# Designing a minibinder for a DUF3263 protein

The target is a DUF3263 domain-containing protein from Nocardioidaceae.

Target sequence: MHGPEDQLSDLDREILAFEEDWVSHAGTKDEAVRARFDLTPTGYHQLLNRLIDLPAAEAHAPRLVRRLRRRRTARHEERSARRSATS

Starting binder: PLSKREVLREALRQIREIRRRAREGPYRVFEPIVALQRLFRRNLPEGEADELVAALNGVQDAVGPGLPAVLEQIRRAEEAVRRVLS

Structure prediction before any mutation:
């Protein structure tokens, strides 16, 4: 039967697949997200950030989830550095 | 194809369900919100579809801030549907 890792929604799984396969294209990621999922950039960001912290997501795609967490941490550190550099 | 009135009455039923799901967990609103936005795009004139989709985008954006913000945006979306229905 299904364990706790099966608590990902179909949307959750599609988002993880999209992140795995995303390569910068002619359009922006925000446009691709809207076209594929009908999600606003803000909504997508909130959903993705929650998703990559779920144990079920890590169980489903551990290397991807760890990569996305590192990317989030790097963006946070970059934003903090910019705020410190600008008065 | 569904009539405009049938679409908007179905939307009101779906909004009640979305409100219930939000109370169980705000992140549970994304899938039914997207489904409802698609329903509007398929069945309503572009101007009205755009207005109602924008109201539902407000719900999506409110998930991060939390349940009180989500509930307020659901209320505004319901008002928008009722305005178009009237």
């Amino acid at each position: 039967m299904h364990g706790p890792e099966d608590q990902l929604s179909d949307l959750d799984r599609e988002i993880l697949a999209f992140e795995e396969d995303w390569v910068s294209h002619a359009g922006t990621k925000d446009e691709a997200v809207r076209a594929r999922f009908d999600l606003t950039p803000t909504g997508y960001h909130q959903l993705l950030n929650r998703l990559i912290d779920l144990p079920a997501a890590e169980a489903h795609a551990p290397r991807l989830v760890r990569r996305l967490r590192r990317r989030r941490t790097a963006r946070h550190e970059e934003r903090s550095a910019r705020r410190s550099a600008t008065s | 194809p569904l009539s405009k009135r049938e679409v908007l009455r179905e939307a009101l039923r779906q909004i009640r369900e979305i409100r219930r799901r939000a109370r169980e967990g705000p992140y549970r609103v994304f899938e039914p919100i997207v489904a409802l936005q698609r329903l509007f795009r398929r069945n309503l004139p572009e101007g009205e579809a755009d207005e109602l989709v924008a109201a539902l985008n407000g719900v999506q954006d409110a998930v991060g801030p939390g349940l009180p913000a989500v509930l307020e945006q659901i209320r505004r979306a319901e008002e928008a549907v009722r305005r178009v229905l009237s």

Nothing here is measured in a lab: every structure and every effect on binding is a computational prediction.

## Around the binder's F30

Does F30->N make the binder hold the target better? No, predicted binding falls sharply. The binder's F30, on helix 2, rests against the target's L39, G43 and L47, a greasy patch where glycine leaves room for a ring. With asparagine, no reliable complex emerges. A small polar amide probably cannot cover that surface, so the starting design remains the template, the best design so far.

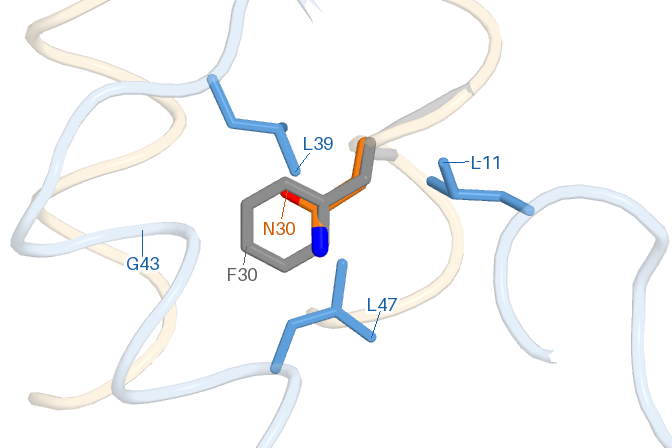
F30->N overlaid on the template's pose near target L39, G43 and L47, with the old side chain gray, the new one orange and target residues blue. Only one of the repeated predictions is pictured each time, with dashes for its possible hydrogen bonds; only those that persist from model to model count as bonds in the text.

Can I order F30->Y + R38->H without worrying about losing binding? No, a large drop is expected, and the binder's placement becomes uncertain. Tyrosine brings a hydroxyl to the nonpolar patch, while histidine, shorter and mostly neutral, replaces the helix 2 arginine that forms a salt bridge with target D38. Either edit could be responsible.

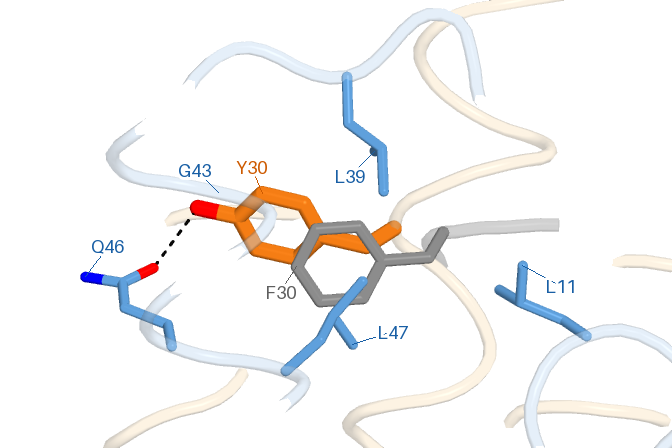
F30->Y beside target L39, G43, Q46 and L47.

Is binding gained or reduced with F30->Y + Q60->E? Greatly reduced, in the prediction. The binder's Q60, on helix 3, hydrogen-bonds to the backbone of target D38 and T40 and leans on L39. Glutamate cannot donate hydrogen bonds and brings negative charge near an aspartate. Both tyrosine candidates lack a dependable pose, which casts suspicion on Y30 without isolating it.

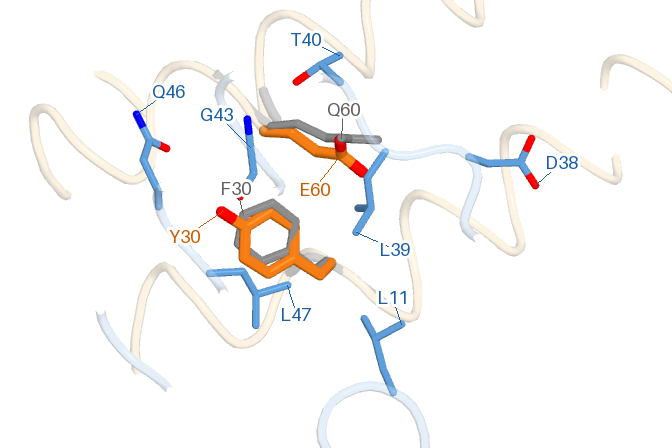
F30->Y + Q60->E overlaid on the template's pose near target D38, L39, T40 and L47.

## Behind the binding face

Would L8->R make the binder better? Probably, yes: predicted binding improves. Position 8 is on the binder's helix 1, and neither side chain keeps steady contact with the target, so contacts don't explain the gain. Added positive charge might complement the target's acidic residues from a distance. R8 joins the template.

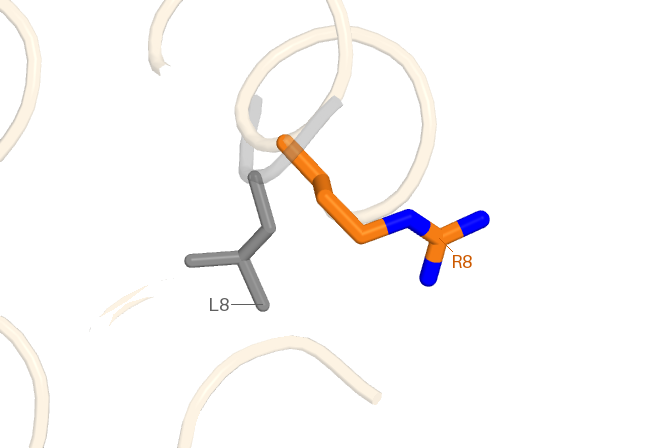
L8->R, with no target residue close enough to draw.

Would ordering Q14->R + E51->A give me a better binder than I have now? Yes, the prediction is for a better one. These binder positions, on helices 1 and 3, make no lasting target contact before or after. Both edits again make the binder more positive, though that is only a possible explanation and neither can take the credit alone. Both are carried forward.

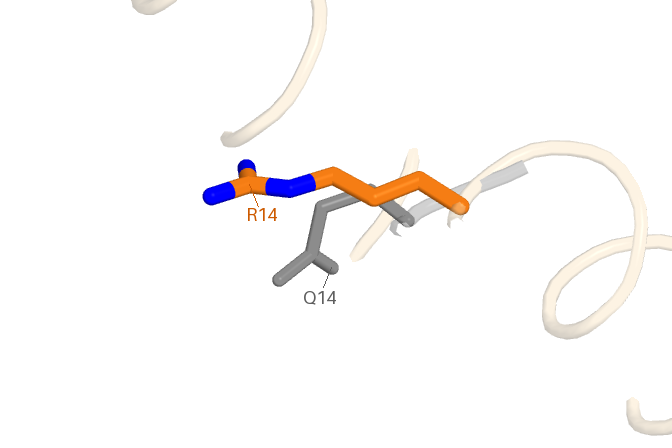
Q14->R, with no target residue within drawing range.

## Facing the target's D38–T40 loop

Does Y27->G + V34->Y raise, lower or preserve binding? It lowers predicted binding steeply, leaving no trustworthy pose. Both positions are on the binder's helix 2, where Y27 lies against target Q46, L47 and R50, and V34 against target D38 and L39. Glycine removes a broad ring and tends to loosen helices, while tyrosine may crowd the valine's space.

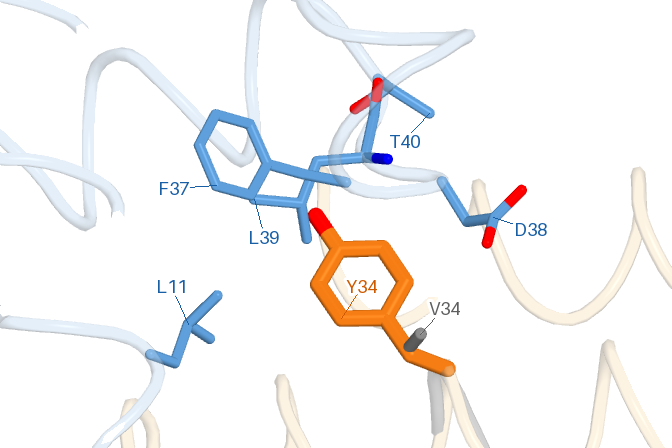
V34->Y overlaid on the template's pose near target L11, D38 and L39.

Does R28->Q + V34->F tighten the binder's grip? No, modelled binding is far weaker, with no convincing arrangement of the two chains. The binder's R28, on helix 2, has no regular target contact, although losing its charge could matter. A second large ring at position 34 suggests that space beside target L39 is limited, but both rings arrive with another edit.

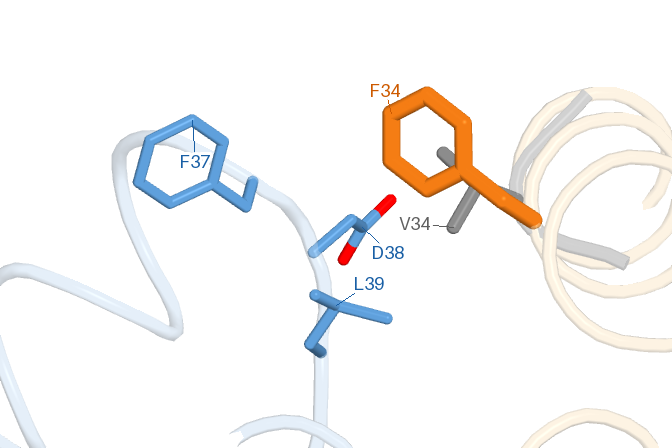
V34->F next to target F37, D38 and L39.

Can I order R14->Q + Q60->K without putting binding at risk? No, binding is predicted to drop heavily, and no clear pose remains. One edit undoes the binder's arginine on helix 1. The other replaces Q60, with its hydrogen bonds to the backbone of target D38 and T40, by a long, charged lysine that may fit poorly against the loop. Their effects cannot be separated.

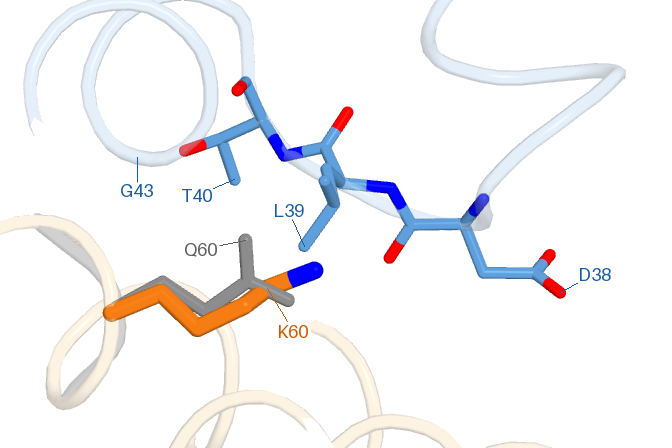
Q60->K overlaid on the template's pose near target D38, L39 and T40.

Is binding gained or reduced with Q60->A? Gained, according to the prediction. Alanine gives up the glutamine's hydrogen bonds and its packing on target L39 and T40, and the binder's backbone at position 60 now hydrogen-bonds to target Q46.

The interface shifts elsewhere too. The binder's V34 trades target D38 for L11, its Q37 meets target D38, and its R38 forms a salt bridge with target E14. Meanwhile, binder F30 loses target L39, and binder E31 loses its hydrogen bond to target S9. A small, helix-friendly side chain seems to let the binder settle into a better fit, and A60 enters the template.

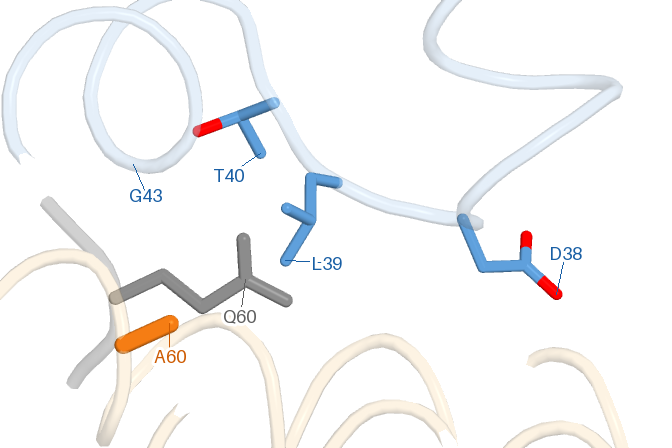
Q60->A beside target D38, L39, T40 and G43.

Would V34->E improve the binder? Probably not; the prediction looks much worse. The binder's V34 now sits against two target leucines, L11 and L39, and with glutamate the complex has no reliable pose. Burying a charge between them is likely costly. Alongside the aromatic candidates, this points to a compact, nonpolar side chain here.

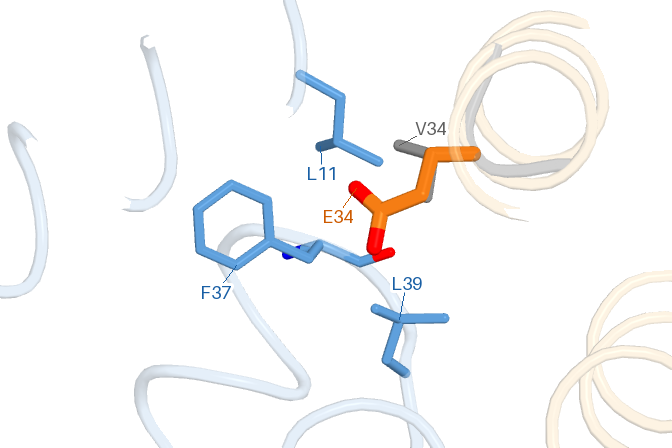
V34->E overlaid on the template's pose near target L11, F37 and L39.

## Along the binder's helix 2

Would ordering Y27->W get me a better binder? No, the two are predicted to be about equivalent. Tryptophan lies against target Q46 and R50, just as tyrosine does. A flat ring suits these long polar side chains, but the extra area brings no evident benefit, so the template keeps Y27.

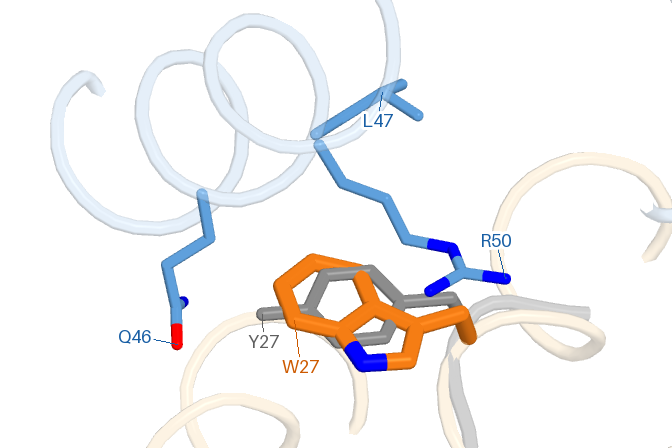
Y27->W beside target Q46, L47 and R50.

Does Y27->F raise, lower or preserve binding? It lowers it greatly in the model. Only a hydroxyl is removed, yet the binder's F27 has no persistent contact with the target. Tyrosine and tryptophan both reach farther and carry a polar group, which may suit target Q46 and R50. That remains an inference, since neither shows a hydrogen bond there.

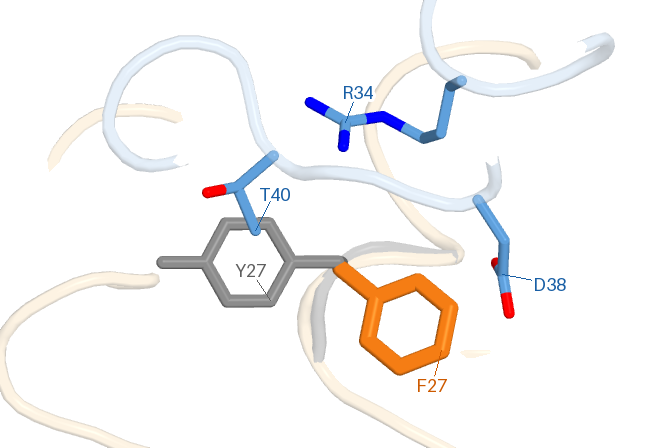
Y27->F with the earlier binder overlaid on the new pose, near target R34, D38 and T40.

Does R41->Y help the binder bind? No, predicted binding plunges. The binder's R41 forms a salt bridge with target D38, and with tyrosine no well-defined complex appears. A neutral ring cannot supply that charge pairing, which looks like an important anchor.

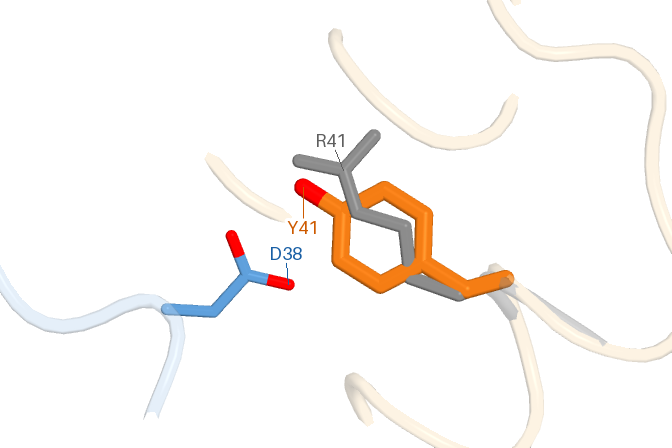
R41->Y overlaid on the template's pose beside target D38.

Can I order E31->D and expect to keep binding? Yes, it should hold about steady. The binder's E31 touches target S9 and L11, close to the like-charged D10. The shorter aspartate keeps L11 and hydrogen-bonds to S9, but sits near another target acid, D12. The trade appears even, and E31 stays.

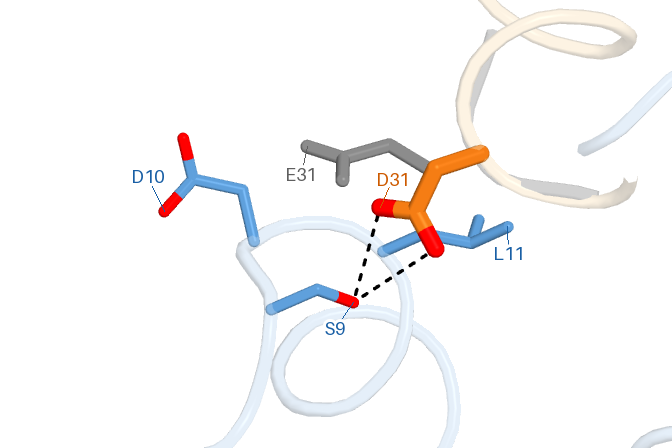
E31->D next to target S9, D10 and L11.

Is binding gained or reduced with E31->T? Reduced, by a large predicted margin, and the pose becomes unreliable. Removing an acid near target D10 might seem helpful, but both acids work here and threonine does not. The carboxylate may suit target S9, or threonine's branched shape may sit badly in the helix.

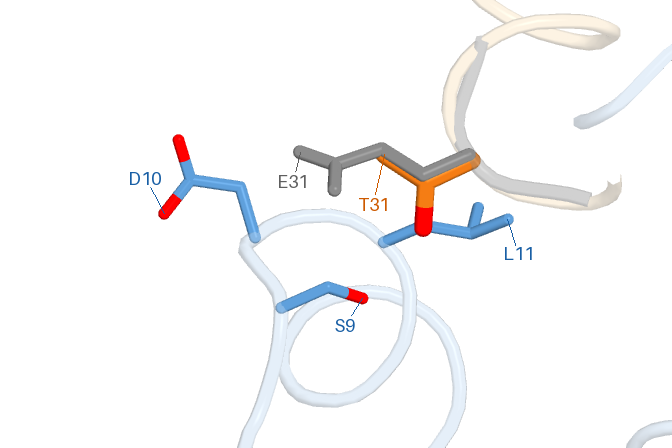
E31->T overlaid on the template's pose near target S9, D10 and L11.

## Around the rim of the interface

Would E24->A make for a better binder? Probably not; predicted binding looks unchanged. This position on the binder's helix 1 has no steady target contact with either residue. Making the binder more positive evidently does not always help, and the template retains E24.

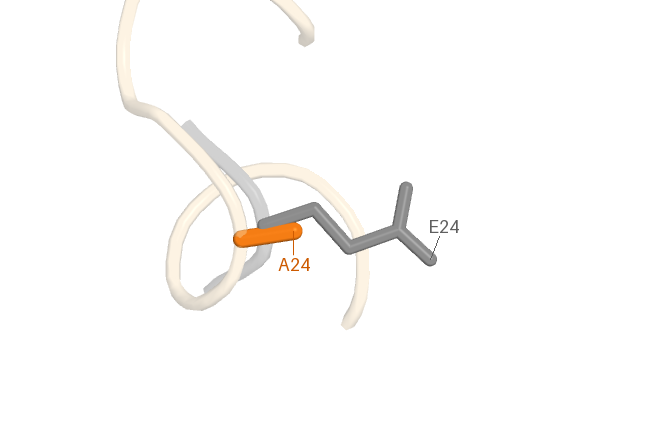
E24->A, with no target residue near enough to show.

Would ordering R38->G leave me with a better binder? No, a far worse one is expected. The binder's R38 pairs with target E14, despite the like-charged target R36 nearby. Glycine removes that salt bridge and may destabilize helix 2, either of which could explain why no credible pose is found.

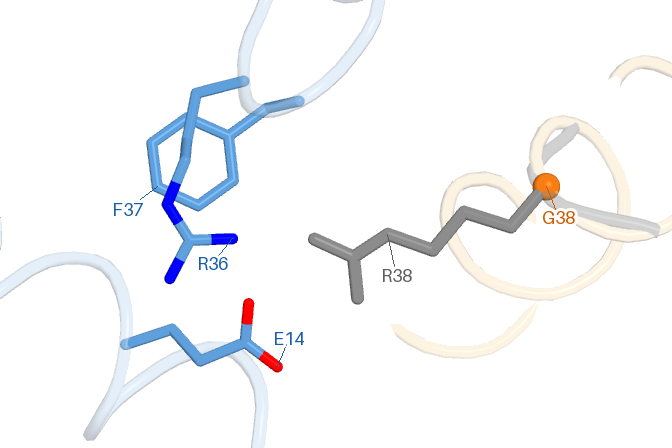
R38->G overlaid on the template's pose near target E14, R36 and F37.

Does R38->V + D61->K raise, lower or preserve binding? It lowers computed binding severely, with no settled pose. Valine cannot pair with target E14. On helix 3, the binder's D61 hydrogen-bonds to target T40, packs against T40 and T42, and makes backbone-mediated hydrogen bonds with target G43 and Q46. Lysine is probably ill-suited to this spot at the start of a target helix, where acids are often welcome, but either edit could cause the loss.

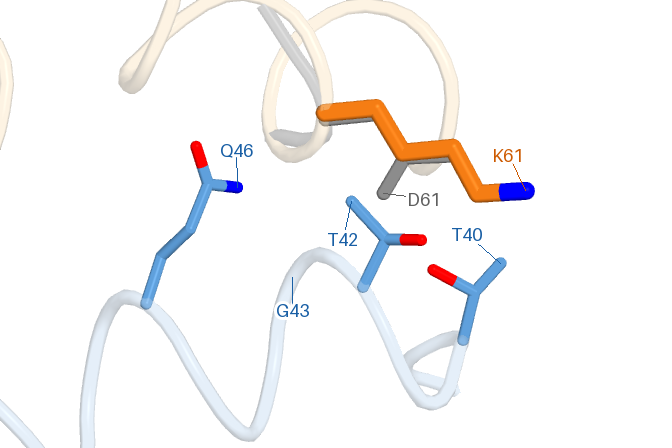
D61->K overlaid on the template's pose near target T40, T42, G43 and Q46.

## What this target wants

The best design overall carries L8->R + Q14->R + E51->A + Q60->A. It is predicted to bind far better than the starting design, with a confidently modelled interface.

Final binder: PLSKREVRREALRRIREIRRRAREGPYRVFEPIVALQRLFRRNLPEGEADALVAALNGVADAVGPGLPAVLEQIRRAEEAVRRVLS

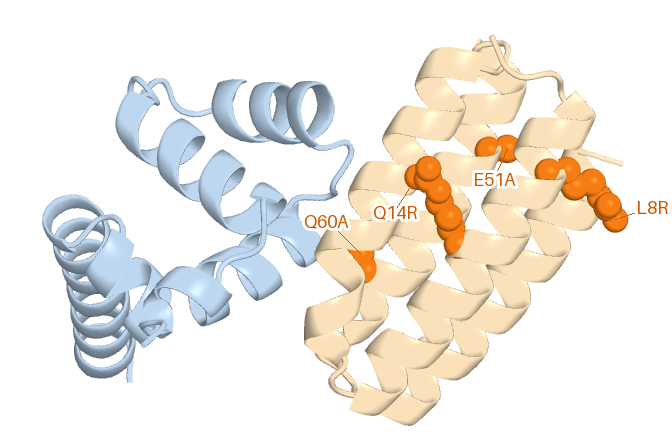
The final complex, with the target pale blue, the binder pale orange and side chains that differ from the start as orange spheres.

The predictions favor a nonpolar center on the binder's helix 2: phenylalanine at 30 against target G43 and L47, and compact valine at 34 against target L11 and L39. Around it, they favor tyrosine or tryptophan at 27 for target Q46 and R50, an acid at 31 by target S9, and arginines at 38 and 41 for target E14 and D38.

On helix 3, they favor a small alanine at 60. D61 looks worth keeping for its bonds around target T40, though it is never edited alone. R8 and the R14/A51 pair help for reasons the contacts leave open.

The predictions argue against asparagine at 30, glutamate at 34, phenylalanine at 27, threonine at 31 and the loss of either salt-bridging arginine. Tyrosine at 30, large rings at 34 and charges at 60 also look risky, though that evidence comes only from paired edits.